# Substitutions in a minibinder against an XRE-family transcriptional regulator

The starting design was a 66-residue minibinder with three helices, modelled against an XRE-family transcriptional regulator from Thermodesulfobacteriota. All structures and effects on binding described here came from computational prediction, and none was measured.

Target sequence: MSVQILEHEGRPAFALMPIEEYERLVAALEDAHDAATIEEFYRRLVSGEEETFPAEVVDRLLAGEHPVRVLRSHRGMTLQQVADACGVTNSHISQIEKGKRSMSTELLKKMAEALRVDAEMLL

Starting design: MEVGPSLLRFLRRVASGPNSERRAERAFEIFSRIARESGSDRDREITRFVARFFRPQGLLPASALQ

Modelled complex:
């Protein structure tokens, strides 16, 4: 690794390196973050902190069914029940489930609360 | 097999972010290593789920899946 340190007002301020070295460092940090995330997943799984879903739910998600629809069905909720909990119309929820409409950050939070899942399950 | 929100969030982030093919391969290697070391059926099923998630998106070579 070849790095040149540039000073500003007598203090180290910038580092110059070949772009390939920079890309390697960024990739290494990314890999470390991914590894740490996987380790935390297993810690939560072993401790029982990780919510899990049955194979039917998982299979529907893998088949590309919209997560809102899959999880609403899993919770036994109607479109109207979810719409009421979120303060939107039945049609609004239906359009989201069909992929014709996206969720705002506010709606995403309300949906996650209504379906009793973490918001990332709905993305 | 059972799947939780943190695993799905991670897999989606890898698949939709930069360097997705490299990250998917490295992630799969980590899951595979953990399953080999633990000998756990649960961990092997998690590893198969990871492969099933990435493969349709073209993020794992066919040789990484069995």
């Amino acid at each position: 690794m070849s790095v040149q340190i540039l000073e500003h007002e007598g203090r180290p301020a910038f580092a110059l390196m070949p772009i390939e070295e920079y890309e390697r460092l960024v990739a290494a940090l990314e890999d470390a973050h991914d590894a740490a995330t996987i380790e935390e997943f297993y810690r939560r799984l072993v401790s029982g902190e990780e919510e899990t879903f049955p194979a039917e739910v998982v299979d529907r998600l893998l088949a590309g069914e919209h997560p809102v629809r899959v999880l609403r069905s899993h919770r036994g909720m109607t479109l109207q029940q979810v719409a009421d909990a979120c303060g939107v119309t039945n049609s609004h929820i239906s359009q989201i489930e069909k992929g014709k409409r996206s969720m705002s950050t506010e709606l995403l939070k309300k949906m996650a609360e209504a379906l009793r899942v973490d918001a990332e399950m709905l993305l | 097999m059972e799947v939780g929100p943190s695993l799905l969030r991670f897999l989606r982030r890898v698949a939709s972010g930069p360097n997705s093919e490299r990250r998917a391969e490295r992630a799969f290697e980590i899951f595979s290593r953990i399953a080999r070391e633990s000998g756990s059926d649960r961990d092997r099923e998690i590893t198969r789920f990871v492969a099933r998630f990435f493969r349709p998106q073209g993020l794992l070579p066919a040789s990484a899946l069995q």

The binder lay along a target helix, with L7, F10, I30, F31, I34 and I46 covering a largely hydrophobic stripe that included target I38, F41 and Y42. At one end, binder R22, R23 and R26 paired with the target's acidic E30, D31 and D34. At the other, binder V3 made a backbone hydrogen bond to target F53, while the third helix reached target V58 and L62. The first helix also touched target E50, E120 and M121.

## F49Y

The first candidate, F49Y in the third helix, came out level with the starting design in the prediction. Phenylalanine had packed against target V58 and L62, whereas tyrosine found no lasting partner. Its hydroxyl may suit that nonpolar patch poorly, but the lost packing carried no evident cost.

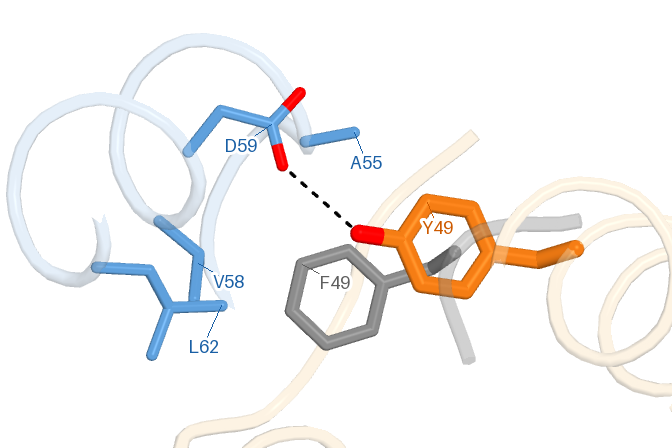
F49Y beside target V58, D59 and L62, with the old side chain gray, the new one orange and target residues blue. These views use one predicted model apiece and draw its polar contacts as dashes; the description keeps to bonds found in a majority of the models.

## I34R

I34R, in the second helix, also made little difference to the prediction. Arginine rested against target Y42 as isoleucine had, probably because its long stem can cover an aromatic ring despite the charged tip.

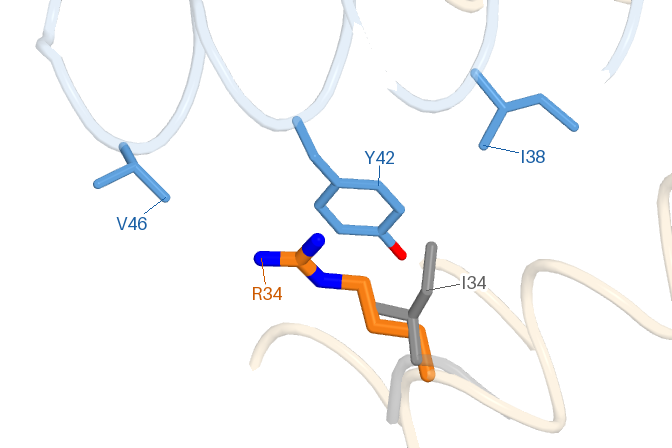
I34R with target I38, Y42 and V46.

## N19H

With N19H, in the loop after the first helix, the prediction was essentially unchanged. Histidine preserved asparagine's hydrogen bond to target E30 and added packing against it, while binder R52 slipped off target L62. Either polar side chain seemed adequate for this carboxylate.

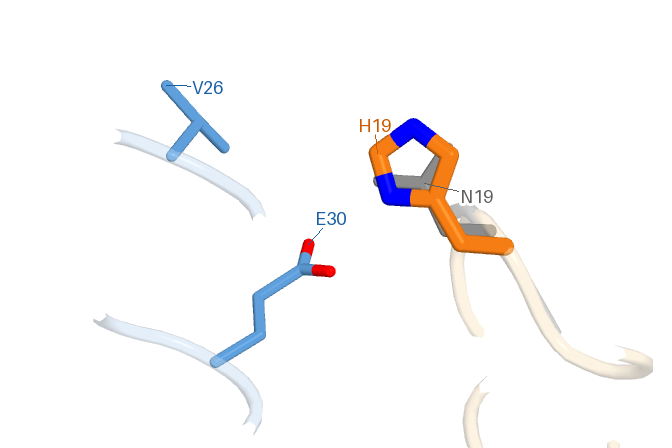
N19H with target V26 and E30.

## I30M

I30M came out neither ahead nor behind. In the second helix, methionine retained isoleucine's packing on target A35 and I38 and extended to E39, and binder R52 again left target L62. The longer hydrophobic side chain fitted, but its reach brought no predicted benefit.

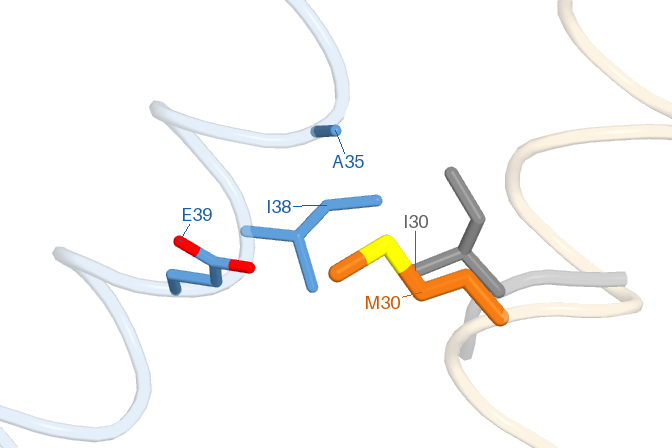
I30M with target A35, I38 and E39.

## R12L

The prediction put R12L, in the first helix, on a par with the starting design. Arginine had only grazed target P67, E120, M121 and L123, and leucine made no consistent contact, so little seemed to be at stake. Some packing by binder P5, R23 and R52 also disappeared.

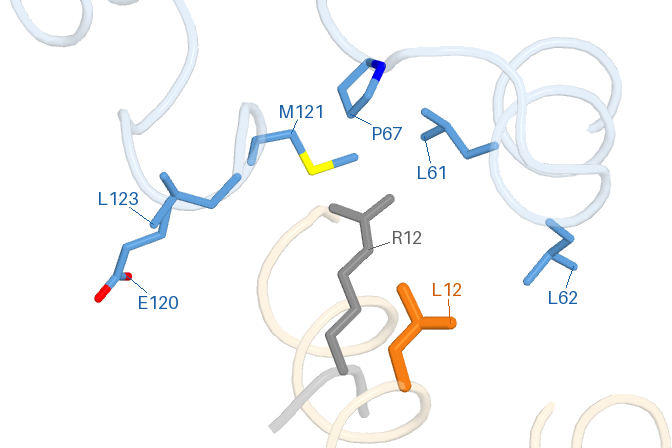
R12L with target P67, E120, M121 and L123.

## P5R

P5R produced another tie. Early in the first helix, proline had packed against target E51, D118, E120 and M121. Arginine instead formed salt bridges to target E51 and D118, hydrogen-bonded through backbone atoms with E50 and E51, and leaned on F53. Binder R23 and R52 lost some packing. The charge suited this acidic neighbourhood, but the new interactions may merely have offset those given up.

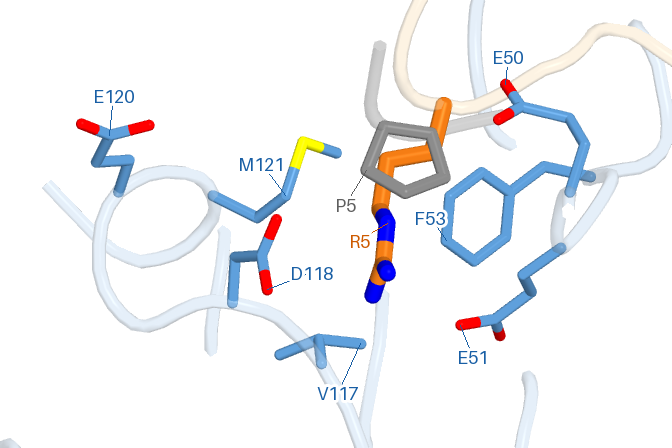
P5R among target E50, E51, F53, D118, E120 and M121.

## F53Q

Changing the binder's third helix with F53Q left the prediction about where it was. Phenylalanine had packed on target L62, which the polar glutamine only brushed. Binder F49 and R52 also withdrew from that leucine, and binder L8 from target M121, suggesting that this edge contributed little in the starting design.

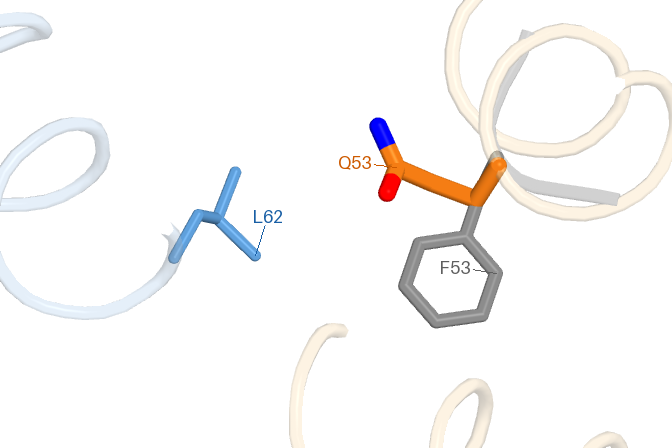
F53Q near target L62, with the old binder superposed on the new pose.

## L8A

L8A, in the first helix, finished even with the starting design. Leucine had touched target M121, whereas alanine touched target L62. The smaller side chain apparently let the helix resettle: binder P5 gained packing on target F53 and L61, and binder R12 on target L62, while contacts with target E50, E51 and T52 were lost. None of these neutral substitutions was carried forward.

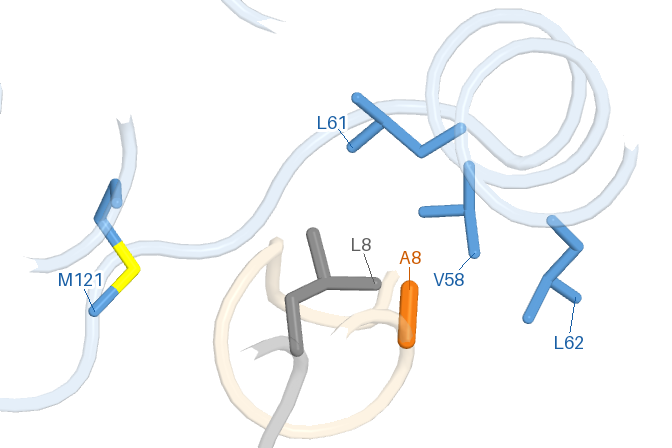
L8A with target V58, L61, L62 and M121.

## S6T

S6T came out ahead of the starting design in the prediction. Near the start of the first helix, serine had hydrogen-bonded to target E50, including through the backbone. Threonine kept those bonds, added one to target R44 and packed against target F41. A hydroxyl with an adjoining methyl group plausibly suits this site, where charged residues border an aromatic ring.

Elsewhere, binder M1 gained a backbone hydrogen bond to target F53, binder E2 met target L45, and binder R9 paired with target D118, although binder F53 left target L62. S6T was kept, making this candidate the best design so far.

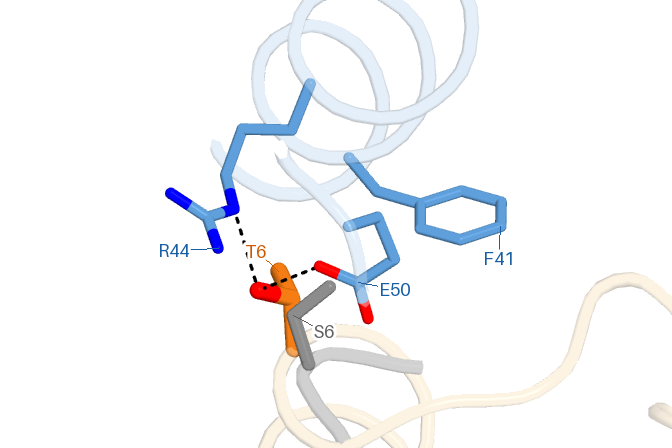
S6T with target F41, R44 and E50.

## T6K

At the same position, T6K fell behind the best design so far. Lysine formed salt bridges with target D118 and E120, but gave up threonine's hydrogen bonds and its packing on target F41, and brought a positive charge against target R44. The binder's N-terminus shifted too. Together with serine and threonine, this suggested a preference for a small hydroxyl-bearing residue, so threonine stayed.

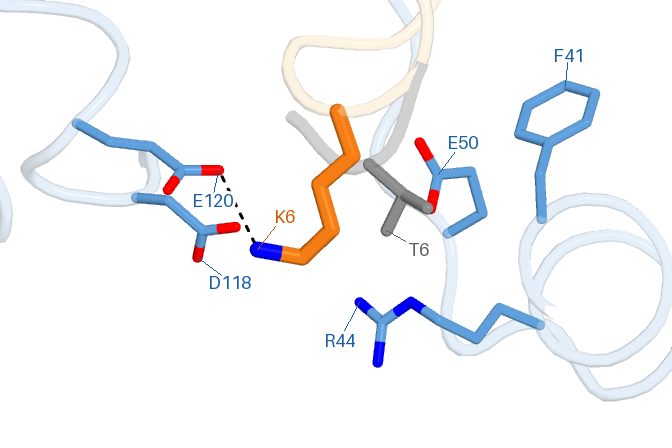
T6K with target F41, R44, E50, D118 and E120.

## L8I

L8I also came out behind in the prediction. Isoleucine lost leucine's packing on target M121 without replacing it, and binder M1, E2 and P5 each shed interactions. Alanine had lost M121 harmlessly in the starting design, so that contact alone seems an insufficient explanation. Branching close to the backbone may have fitted the first helix less well.

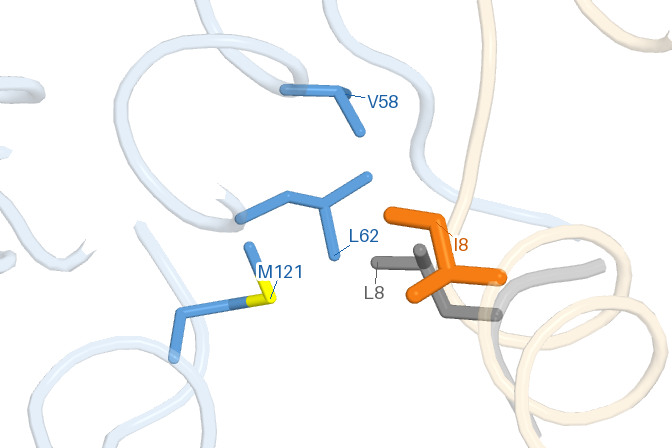
L8I with target V58, L62 and M121.

## G17D

The G17D candidate trailed the best design so far. Glycine, in the loop after the first helix, had no regular contact with the target, while aspartate placed a negative charge near target E30. Repulsion is a likely cause, though the loop may also have needed glycine's flexibility. Contacts at the binder's N-terminus rearranged as well.

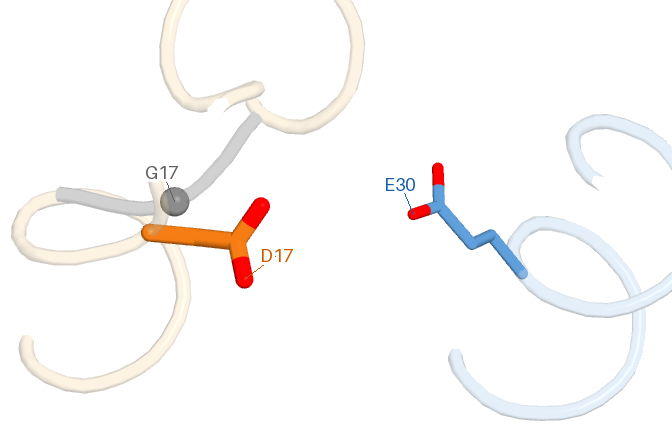
G17D near target E30.

## A27Q

A27Q came out far behind in the prediction. In the second helix, alanine had made only glancing contact with target I38, whereas glutamine pressed against target D34. Binder R12 lost a salt bridge to target E120, and binder M1 and P5 lost contacts too. The larger polar side chain probably crowded a spot where the helices approached closely.

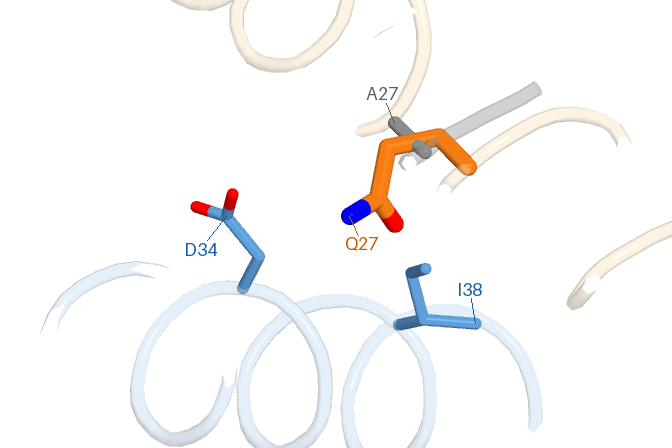
A27Q with target D34 and I38.

## E2N

E2N, near the binder's N-terminus, roughly matched the best design so far and was not kept. Glutamate had packed on target L45 and T52, and asparagine retained only L45. Neither the negative charge nor the extra length appeared important.

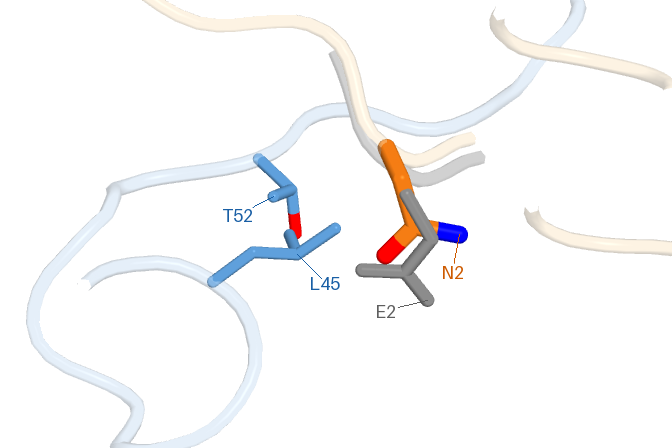
E2N with target L45 and T52.

## M1F

The prediction placed M1F behind the best design so far. The terminal methionine had packed on target A55 and V58 and made a backbone hydrogen bond to target F53. Phenylalanine merely skimmed target F53, P54 and A55, while binder P5 lost packing on target E51 and D118. The rigid ring may have been harder to seat than a flexible chain.

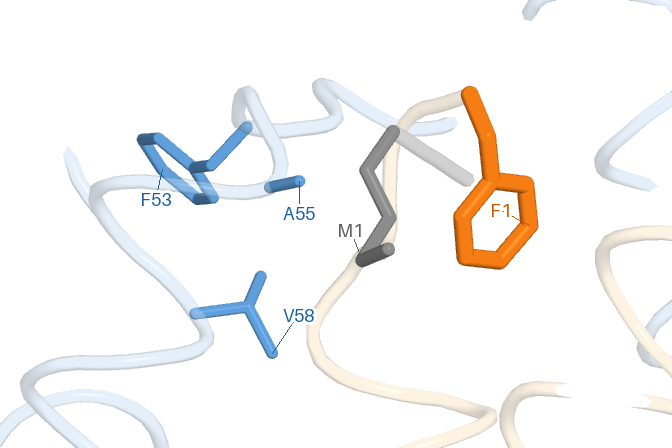
M1F with target F53, P54 and A55.

## R23V

R23V likewise came out behind. Arginine in the second helix had formed a salt bridge with target D34, which the short, uncharged valine scarcely reached. No other contacts changed, making the missing charge pair the simplest explanation.

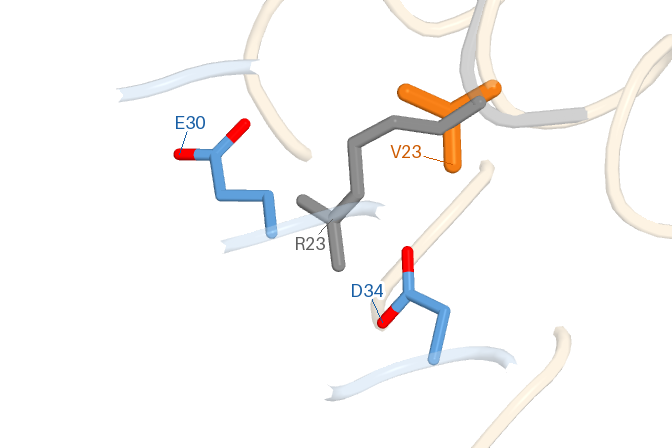
R23V with target E30 and D34.

## F49M

With F49M, the prediction slipped behind the best design so far. Methionine in the third helix held on to target L62 but lost phenylalanine's packing on target V58, and the binder's N-terminal contacts shifted. Tyrosine had lost both partners without penalty in the starting design, so the contacts alone do not explain this. An aromatic ring may help support the binder's own fold.

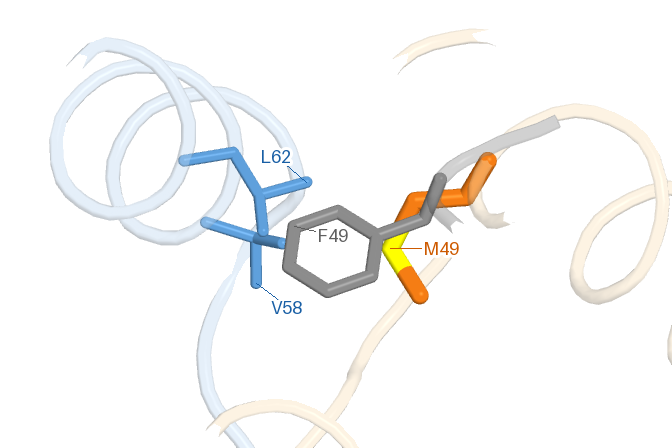
F49M with target V58 and L62.

## R9L

R9L came out far ahead of the best design so far in the prediction, and was kept. In the first helix, arginine had formed salt bridges with target D118 and E120 and packed on E120. Leucine retained that packing and added target M121. One helical turn along, binder R13 picked up a salt bridge to target E120, and binder F53 returned to target L62.

The gain plausibly came from covering the methionine with a hydrophobic side chain while a neighbour satisfied the acid. Binder M1 lost its hold on target F53 and V58, as it had in several candidates that fell behind, so those contacts were evidently dispensable here.

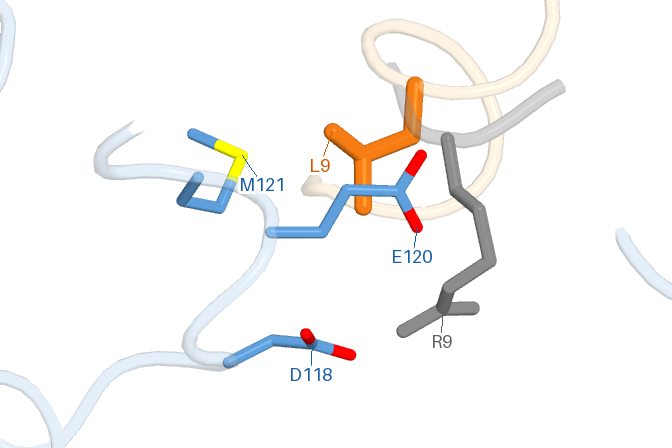
R9L with target D118, E120 and M121.

## The final design

The best design overall combined S6T and R9L. It came out far ahead of the starting design, with a confidently predicted interface.

Final design: MEVGPTLLLFLRRVASGPNSERRAERAFEIFSRIARESGSDRDREITRFVARFFRPQGLLPASALQ

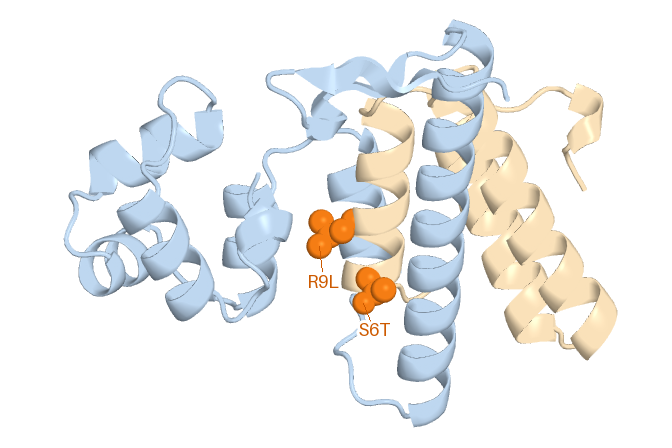
The final complex, with the target pale blue, the binder pale orange and the side chains that differ from the start as orange spheres.

## What the target wants from a binder

The predictions favored threonine at binder position 6, packing on target F41 and hydrogen-bonding to R44 and E50. They also favored leucine at position 9 against target E120 and M121, with binder R13 nearby to supply the charge.

The modelled core remained hydrophobic, with binder L7, F10, I30, F31, I34 and I46 covering target I38, F41 and Y42, and V3 pairing with the backbone of target F53. Of these positions, only 30 and 34 were varied, and both tolerated a longer side chain. At the acidic patch formed by target E30, D31 and D34, the predictions supported keeping binder R23, alongside the untested R22 and R26. They also preferred a small residue at binder position 27 and an aromatic one at 49.

In the binder, the predictions argued against lysine at 6 beside target R44, an acid at 17 beside target E30, isoleucine at 8, phenylalanine at 1 and, most strongly, glutamine at 27. New salt bridges alone were no guarantee of better predicted binding; both gains came with modest side chains that added nonpolar packing while nearby charges still had partners.